Target, a MoaD/ThiS family protein from Bacillaceae: MSVQITFSGSLVNQSTPEVWNVLEEEFESVILLLKKEKPSLYKKIIDSNGNFRSFVGVYLNGTQLEGHFKDIKLRQNDEVLFIGSVAGG

Starting binder, a nanobody (VHH) of 115 residues: EVQLVESGGGLVQTGDSLRLSCAASGSVSSDDTMAWFRQAPGKQRELVARVKNAGDIKYADFAKVRFTISRDTAKQTVYLQMSSLRPEDTAVYYCAVFKGISSYWGQGTQVTVSS

Predicted structure:
């Protein structure tokens, strides 16, 4: 199966999450796809230095990614979650 | 918006070869990914091979030696040449196109390999 990418409803200003199913093998490719297909959402998630914004939580299979995503590989059935308004840390 | 039609499946014997074809209708660009997946009874659907543009090809480990994916961009068609078929290759083979954040799938073609 492909990789599932979920954006929380609050992040996309919707009552339900936005979900993508993509065939990408690197996390950086997901970010490039986001920039190309949804530039406004990209800017909510990625700051001008190319890092995750501090109020956005990013998770791969339940493990939080710290703002450092170069060289992260994806496998079939991986789940990526973007959540706005990250609490605690 | 993209429709996919697979062909070339069937019943064959161990050691035989088959060539699967998948033609896409609608708009498929060279930057879109065309892929073959398969699903055997009782198993999850798994990637067999994918091709992005000419020369950007990847195979699952089980397919690297015996299967060859190719793409004719002008015809919007992807092929899977399968050689030295074994009973464990028995599955429904699905064609897929990944276009940006969208994916499109064929209905599948049955490949059955008897001993």

The site combines a target strand carrying W20, N21 and V22, the loop that follows from L23 to E26, a helix bearing L33 and E37, and the nearby N-terminus. At the start, binder F37, R50 and F98 gather around target L23, while binder I101 lies against target W20, L33 and E37. Binder R50 and K58 form salt bridges with target E25, and the backbone of binder R45 hydrogen-bonds to that of target M1.

All structures and outcomes here come from prediction, and no affinity has been measured. Each variant is compared with the template, the best design up to that point. Mutations are always in the nanobody, which is numbered sequentially along its chain.

## G100->R

G100->R, in CDR3, is predicted to be harmful. The glycine only grazes target V22, L33 and E37. Arginine could in principle pair with that glutamate, but the variant cannot be placed reliably on the target, so no new contact can be assigned.

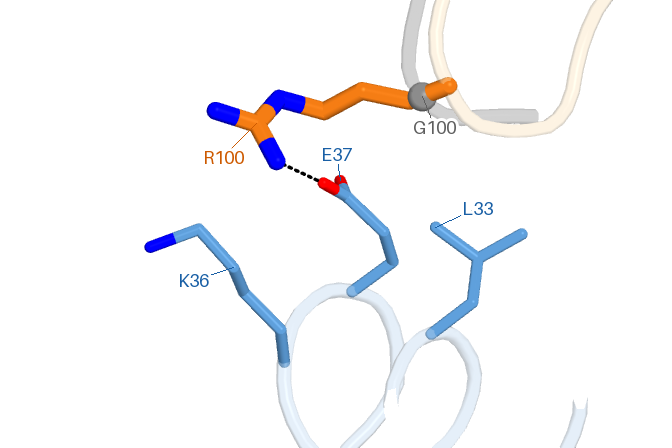
G100->R near target L33, K36 and E37, with the old side chain in gray, the new one in orange and target residues in blue. Each close-up shows one of several predicted models, with close polar atoms joined by dashes; the text counts only contacts that most of the models share.

## T33->M

The CDR1 mutation T33->M comes out behind in the prediction. Threonine makes slight contact with target L23. Although a longer hydrophobic side chain might seem a good partner for leucine, methionine leaves the binding mode uncertain.

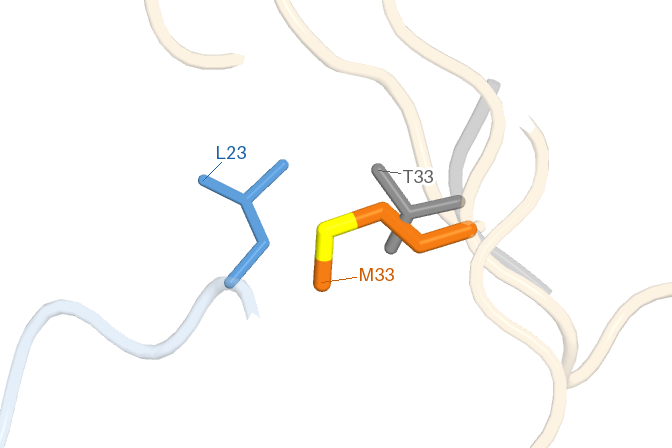
T33->M beside target L23.

## S103->W

S103->W, in CDR3, is predicted to be harmful. The serine just brushes target N21, and with tryptophan no dependable complex emerges. There may be too little room for an indole ring beside the target strand.

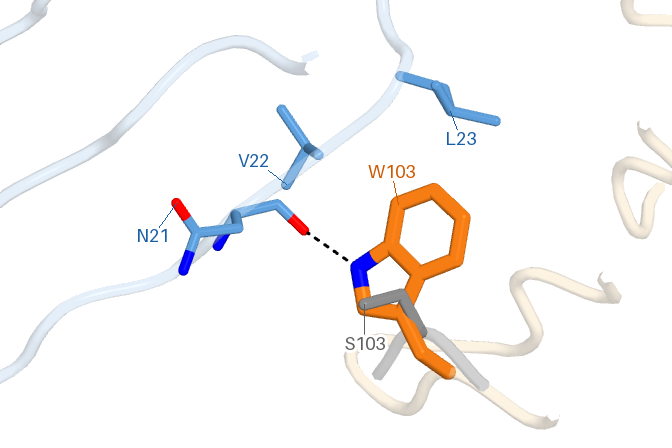
S103->W with target N21, V22 and L23.

## F98->L

With F98->L in CDR3, the variant comes out behind in the prediction. Phenylalanine rests against target V22 and L23, whereas the leucine variant has no clear placement. Keeping a hydrophobic side chain here is apparently not enough.

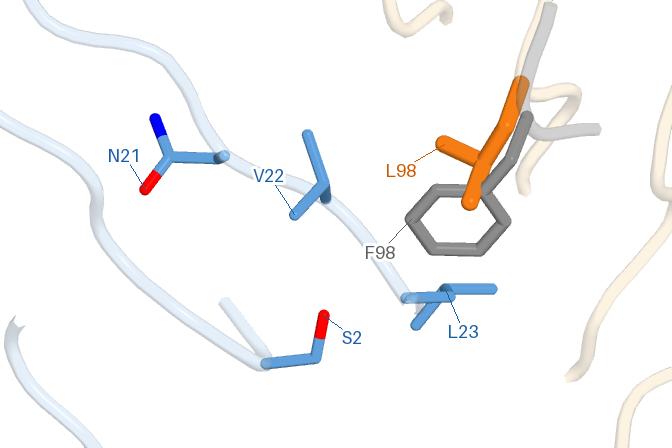
F98->L with target S2, N21, V22 and L23.

## A35->F

A35->F, in CDR1, is predicted to be harmful. Alanine lightly touches target L23, and the larger ring leaves the docking unresolved. It may crowd the space that L23 occupies on the nanobody's face.

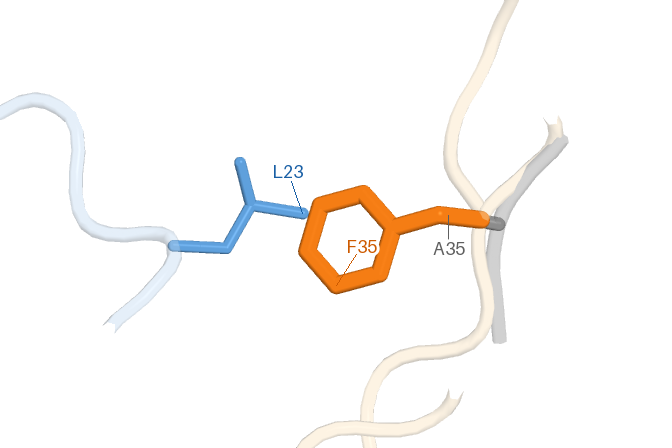
A35->F near target L23, with the variant laid onto the earlier design's pose.

## F98->Q

F98->Q comes out far ahead in the prediction. Glutamine keeps the phenylalanine's contacts with target V22 and L23 and adds hydrogen bonds to the L23 backbone and to target E24. Its methylenes can lie against the nonpolar residues while its amide reaches polar groups that a phenyl ring cannot hydrogen-bond with.

The nanobody also repositions. Binder F37 gains contact with target Q76 and binder L47 with target E25, while binder K52 approaches the like-charged target K36. Binder R50 loses its contacts with L23 and E25, and binder K58 no longer lies against E25. The gain may therefore reflect the whole arrangement as well as the new bonds. Q98 enters the template.

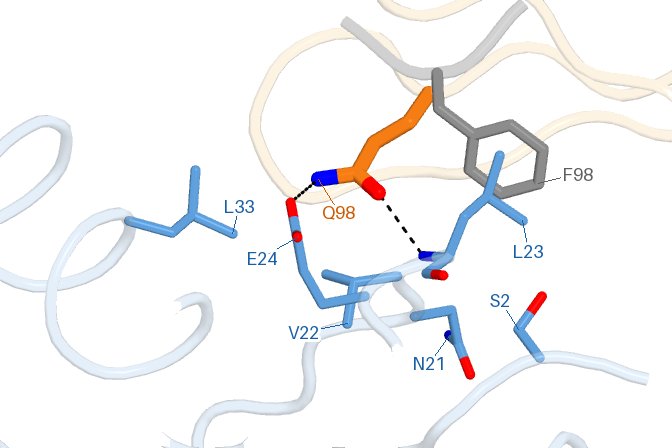
F98->Q with target S2, N21, V22, L23, E24 and L33.

## K58->Y

In CDR2, K58->Y is predicted to be harmful. The template's lysine now forms a salt bridge with target E26, and tyrosine makes no lasting contact in its place. Losing a positive charge opposite this acidic loop is the likely cost.

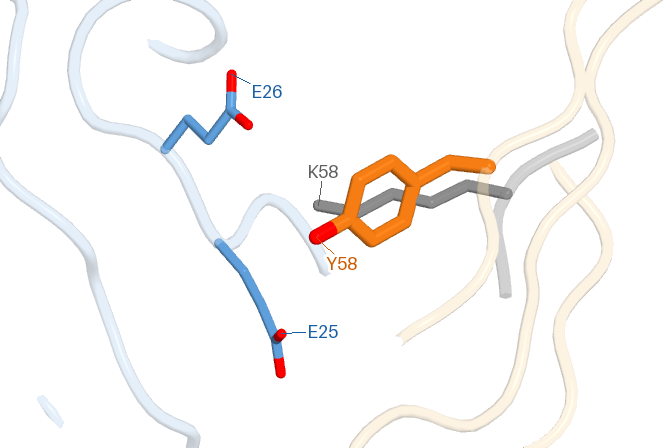
K58->Y with target E25 and E26.

## S103->Y

S103->Y falls far behind in the prediction. In the present template, serine hydrogen-bonds to target S2 and to the backbone of target N21, pairs its own backbone with N21, and touches target L23. The tyrosine variant has no trustworthy binding mode. It retains a hydroxyl, but on a ring probably too large for this close fit.

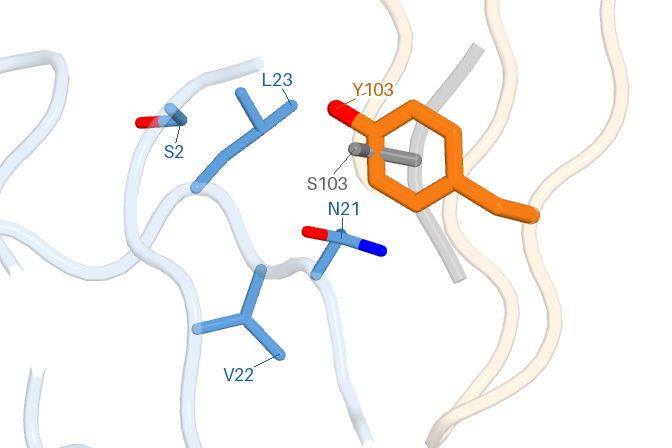
S103->Y with target S2, N21, V22 and L23.

## Q98->H

Q98->H is predicted to be very harmful. Glutamine contacts target V22 and L23 and hydrogen-bonds to the L23 backbone and E24, while histidine yields no reliable complex. Histidine can also form hydrogen bonds, so polarity alone does not seem to satisfy this position.

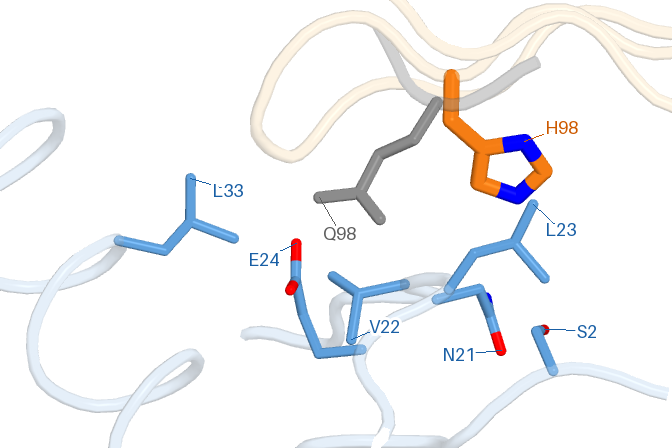
Q98->H with target S2, N21, V22, L23, E24 and L33.

## I101->H

The CDR3 mutation I101->H is predicted to be harmless, with no clear gain. Histidine preserves the isoleucine's contacts with target W20 and E37 and its backbone hydrogen bond with target N21. It adds a hydrogen bond to W20, whose benefit may be offset by the cost of taking a polar ring out of water. The template keeps I101.

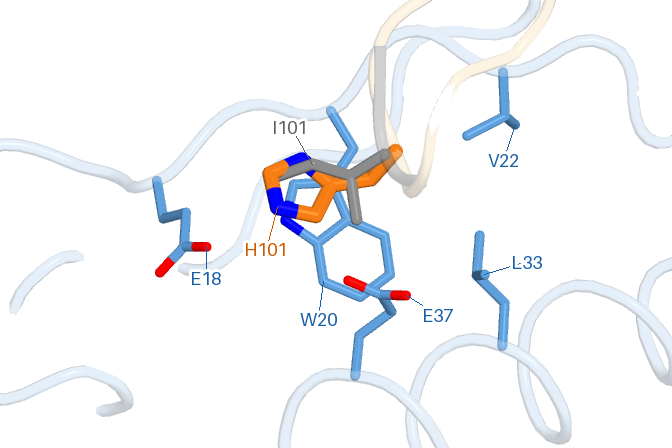
I101->H with target E18, W20, V22, L33 and E37.

## Q98->Y

Q98->Y comes out about level in the prediction. Tyrosine still lies against target V22 and L23, but both glutamine hydrogen bonds disappear. The nanobody moves again: binder L47 and R50 contact L23, and R50 recovers its salt bridge with target E25. The F37 contact with target Q76, the L47 contact with E25 and the close approach of K52 to target K36 are lost.

The glutamine's bonds are thus dispensable in this other arrangement. The contacts do not explain why tyrosine is tolerated when histidine is not. Q98 stays.

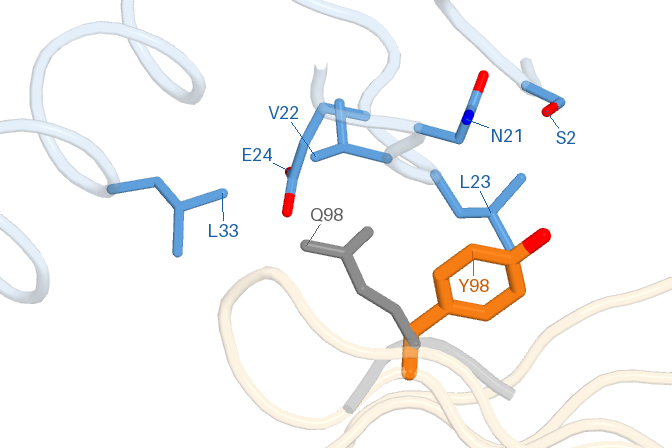
Q98->Y with target S2, N21, V22, L23, E24 and L33.

## S103->R

S103->R is predicted to be harmful. Arginine retains hydrogen bonds to target S2 and the N21 backbone, along with the L23 contact, but loses the backbone-to-backbone bond with N21.

As the nanobody shifts, binder T33 meets target L23, R45 bonds to the backbone of target M1, and K52 leaves target K36 for a salt bridge with E24. Binder F37 and L47 lose their contacts with target Q76 and E25. Together with the tryptophan and tyrosine results, this suggests that a small residue at 103 lets CDR3 sit properly against the strand.

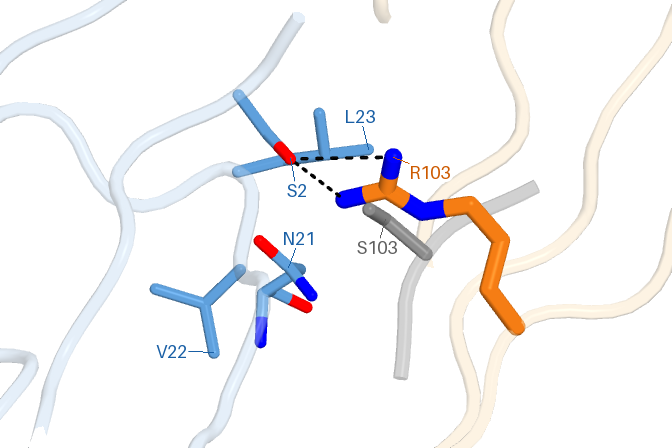
S103->R with target S2, N21, V22 and L23.

## D31->E

D31->E, in CDR1, is predicted to be harmless. Aspartate forms a salt bridge with target K36, which the longer glutamate only grazes. That pairing seems to contribute little, and the template keeps D31.

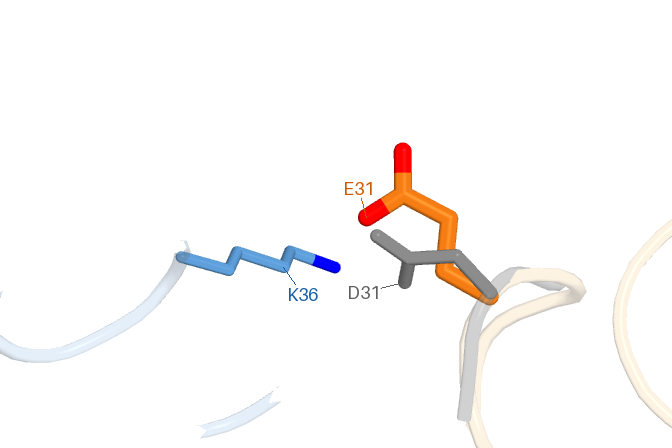
D31->E near target K36.

## A96->P

At the base of CDR3, A96->P comes out behind in the prediction. Both residues contact target L23. Binder R45 gains contact with target Q76 and K52 moves away from target K36, neither of which explains the decline. Proline may strain the nanobody's strand, since it restricts the backbone and lacks an amide hydrogen.

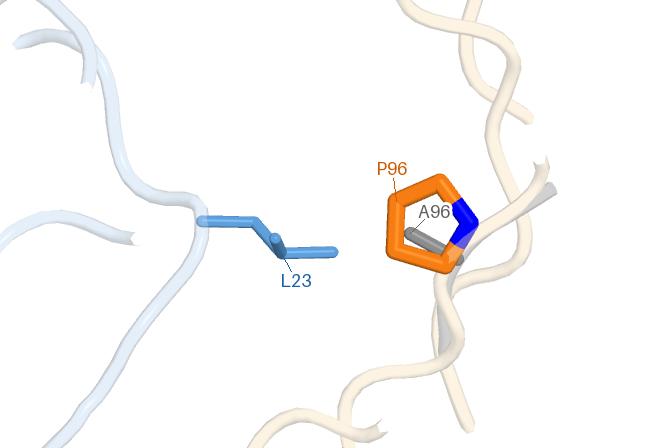
A96->P beside target L23.

## S102->G

S102->G, in CDR3, is predicted to be harmful. Serine and glycine both make only slight contact with target N21, so the contacts offer no explanation. Glycine might loosen the segment between I101 and S103, both of which pair with the N21 backbone.

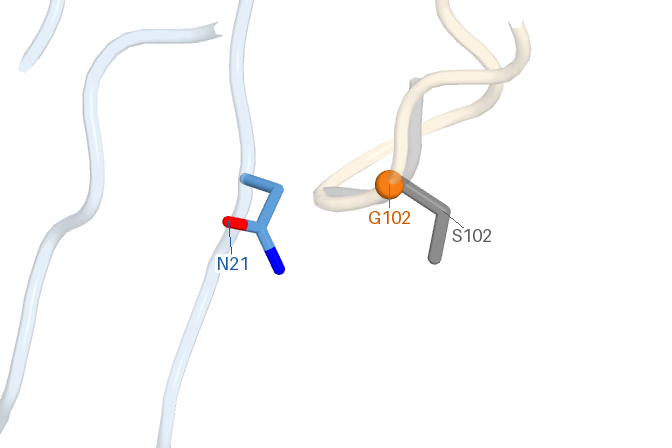
S102->G near target N21.

## G100->R with Q98

On the Q98 template, G100->R is predicted to be helpful. Where glycine merely brushes target L33 and E37, arginine lies along E37 and forms a salt bridge with it. Binder K52 also no longer sits close to target K36.

The same mutation came out behind alongside F98, so its effect depends on position 98. Plausibly, the arrangement adopted with glutamine lets the arginine reach its acidic partner. R100 joins Q98 in the template.

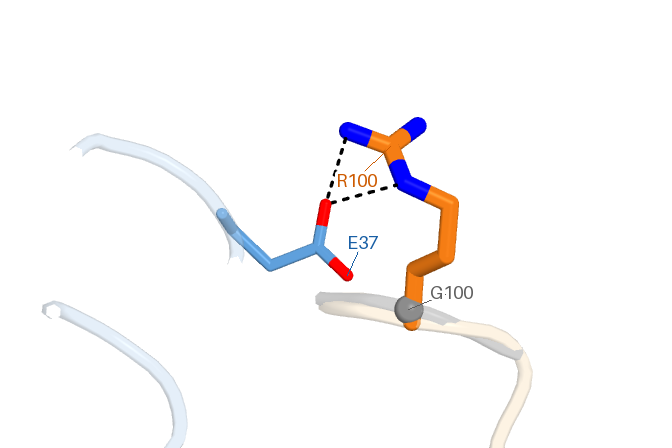
G100->R beside target E37.

## A54->L

The CDR2 mutation A54->L is predicted to be harmless. Neither residue makes consistent contact with the target, so the extra hydrophobic surface has nothing to engage. The template keeps A54.

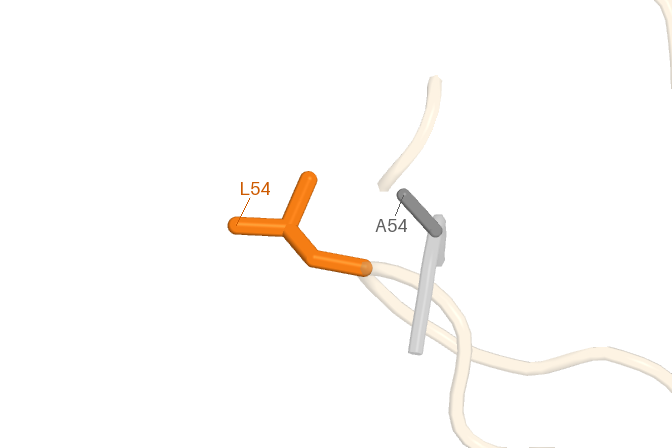
A54->L, with no target residue close enough to be drawn.

## I101->V

With I101->V, the prediction is essentially unchanged. Valine keeps the contacts with target W20 and E37 and the backbone bond with N21, and also touches target L33. A slightly smaller branched side chain appears sufficient, though I101 is retained.

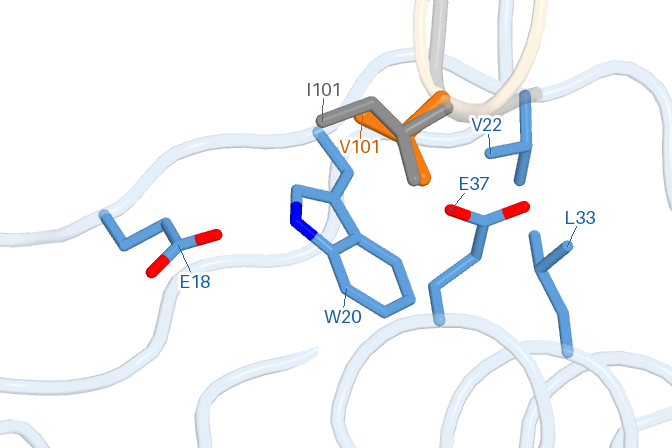
I101->V with target E18, W20, V22, L33 and E37.

## I101->Y

I101->Y comes out far behind in the prediction. Tyrosine keeps the contacts with target W20 and E37 and the N21 backbone bond, and extends to target K38. Binder Q44 and R45 also gain contacts with target R75 and Q76, so lost contacts do not account for the result. Since isoleucine, valine and histidine are all tolerated, tyrosine may be too long to fit comfortably between strand and helix.

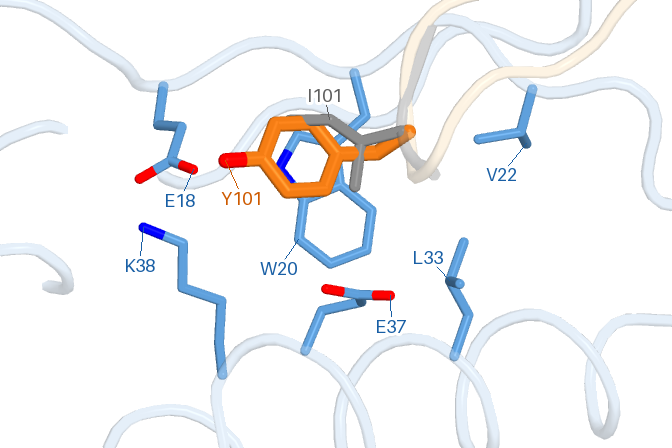
I101->Y with target E18, W20, V22, L33, E37 and K38.

## The resulting design

The best design carries F98->Q/G100->R and comes out far ahead of the start in the prediction, although confidence in its modelled interface is only moderate.

Final sequence: EVQLVESGGGLVQTGDSLRLSCAASGSVSSDDTMAWFRQAPGKQRELVARVKNAGDIKYADFAKVRFTISRDTAKQTVYLQMSSLRPEDTAVYYCAVQKRISSYWGQGTQVTVSS

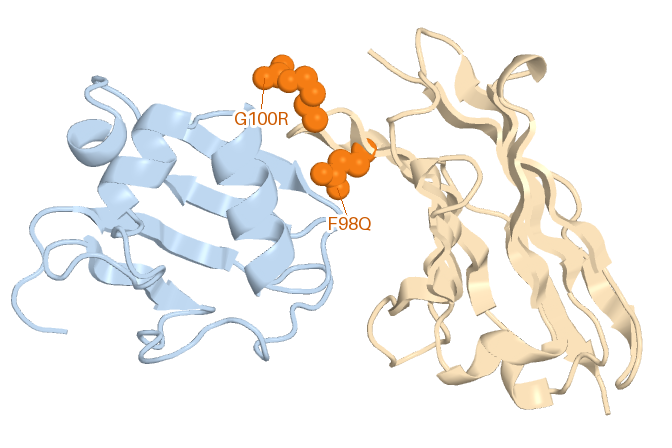
The whole final complex, with the target in pale blue, the binder in pale orange and the side chains that differ from the start as orange spheres.

## What the target favors

The predictions favor a binder that surrounds target L23 and pairs CDR3 with the backbone of target N21. Binder F37, A96, Q98, S103 and W105 gather around L23, while I101 and S103 supply the backbone bonds. The framework extends the interface, with W105 meeting target M1, S2 and Q76, R45 touching M1, and Q44 hydrogen-bonding to target R75.

At binder position 98, the favored residue is glutamine, which combines nonpolar contact with hydrogen bonds. Tyrosine does about as well in a different arrangement, whereas phenylalanine, leucine and histidine fare less well. Position 101 accepts a moderately sized isoleucine, valine or histidine, and position 103 is best left as serine among the residues tried. Positive side chains suit the target's acidic edges, with K58 facing E26 and R100 facing E37, though the arginine helps only with Q98 in place.

The predictions argue against large side chains at 35 and 103, tyrosine at 58 or 101, methionine at 33, proline at 96 and glycine at 102. The mutations at 33 and 35 were tried only with F98, and position 100 shows that such outcomes can change with the template.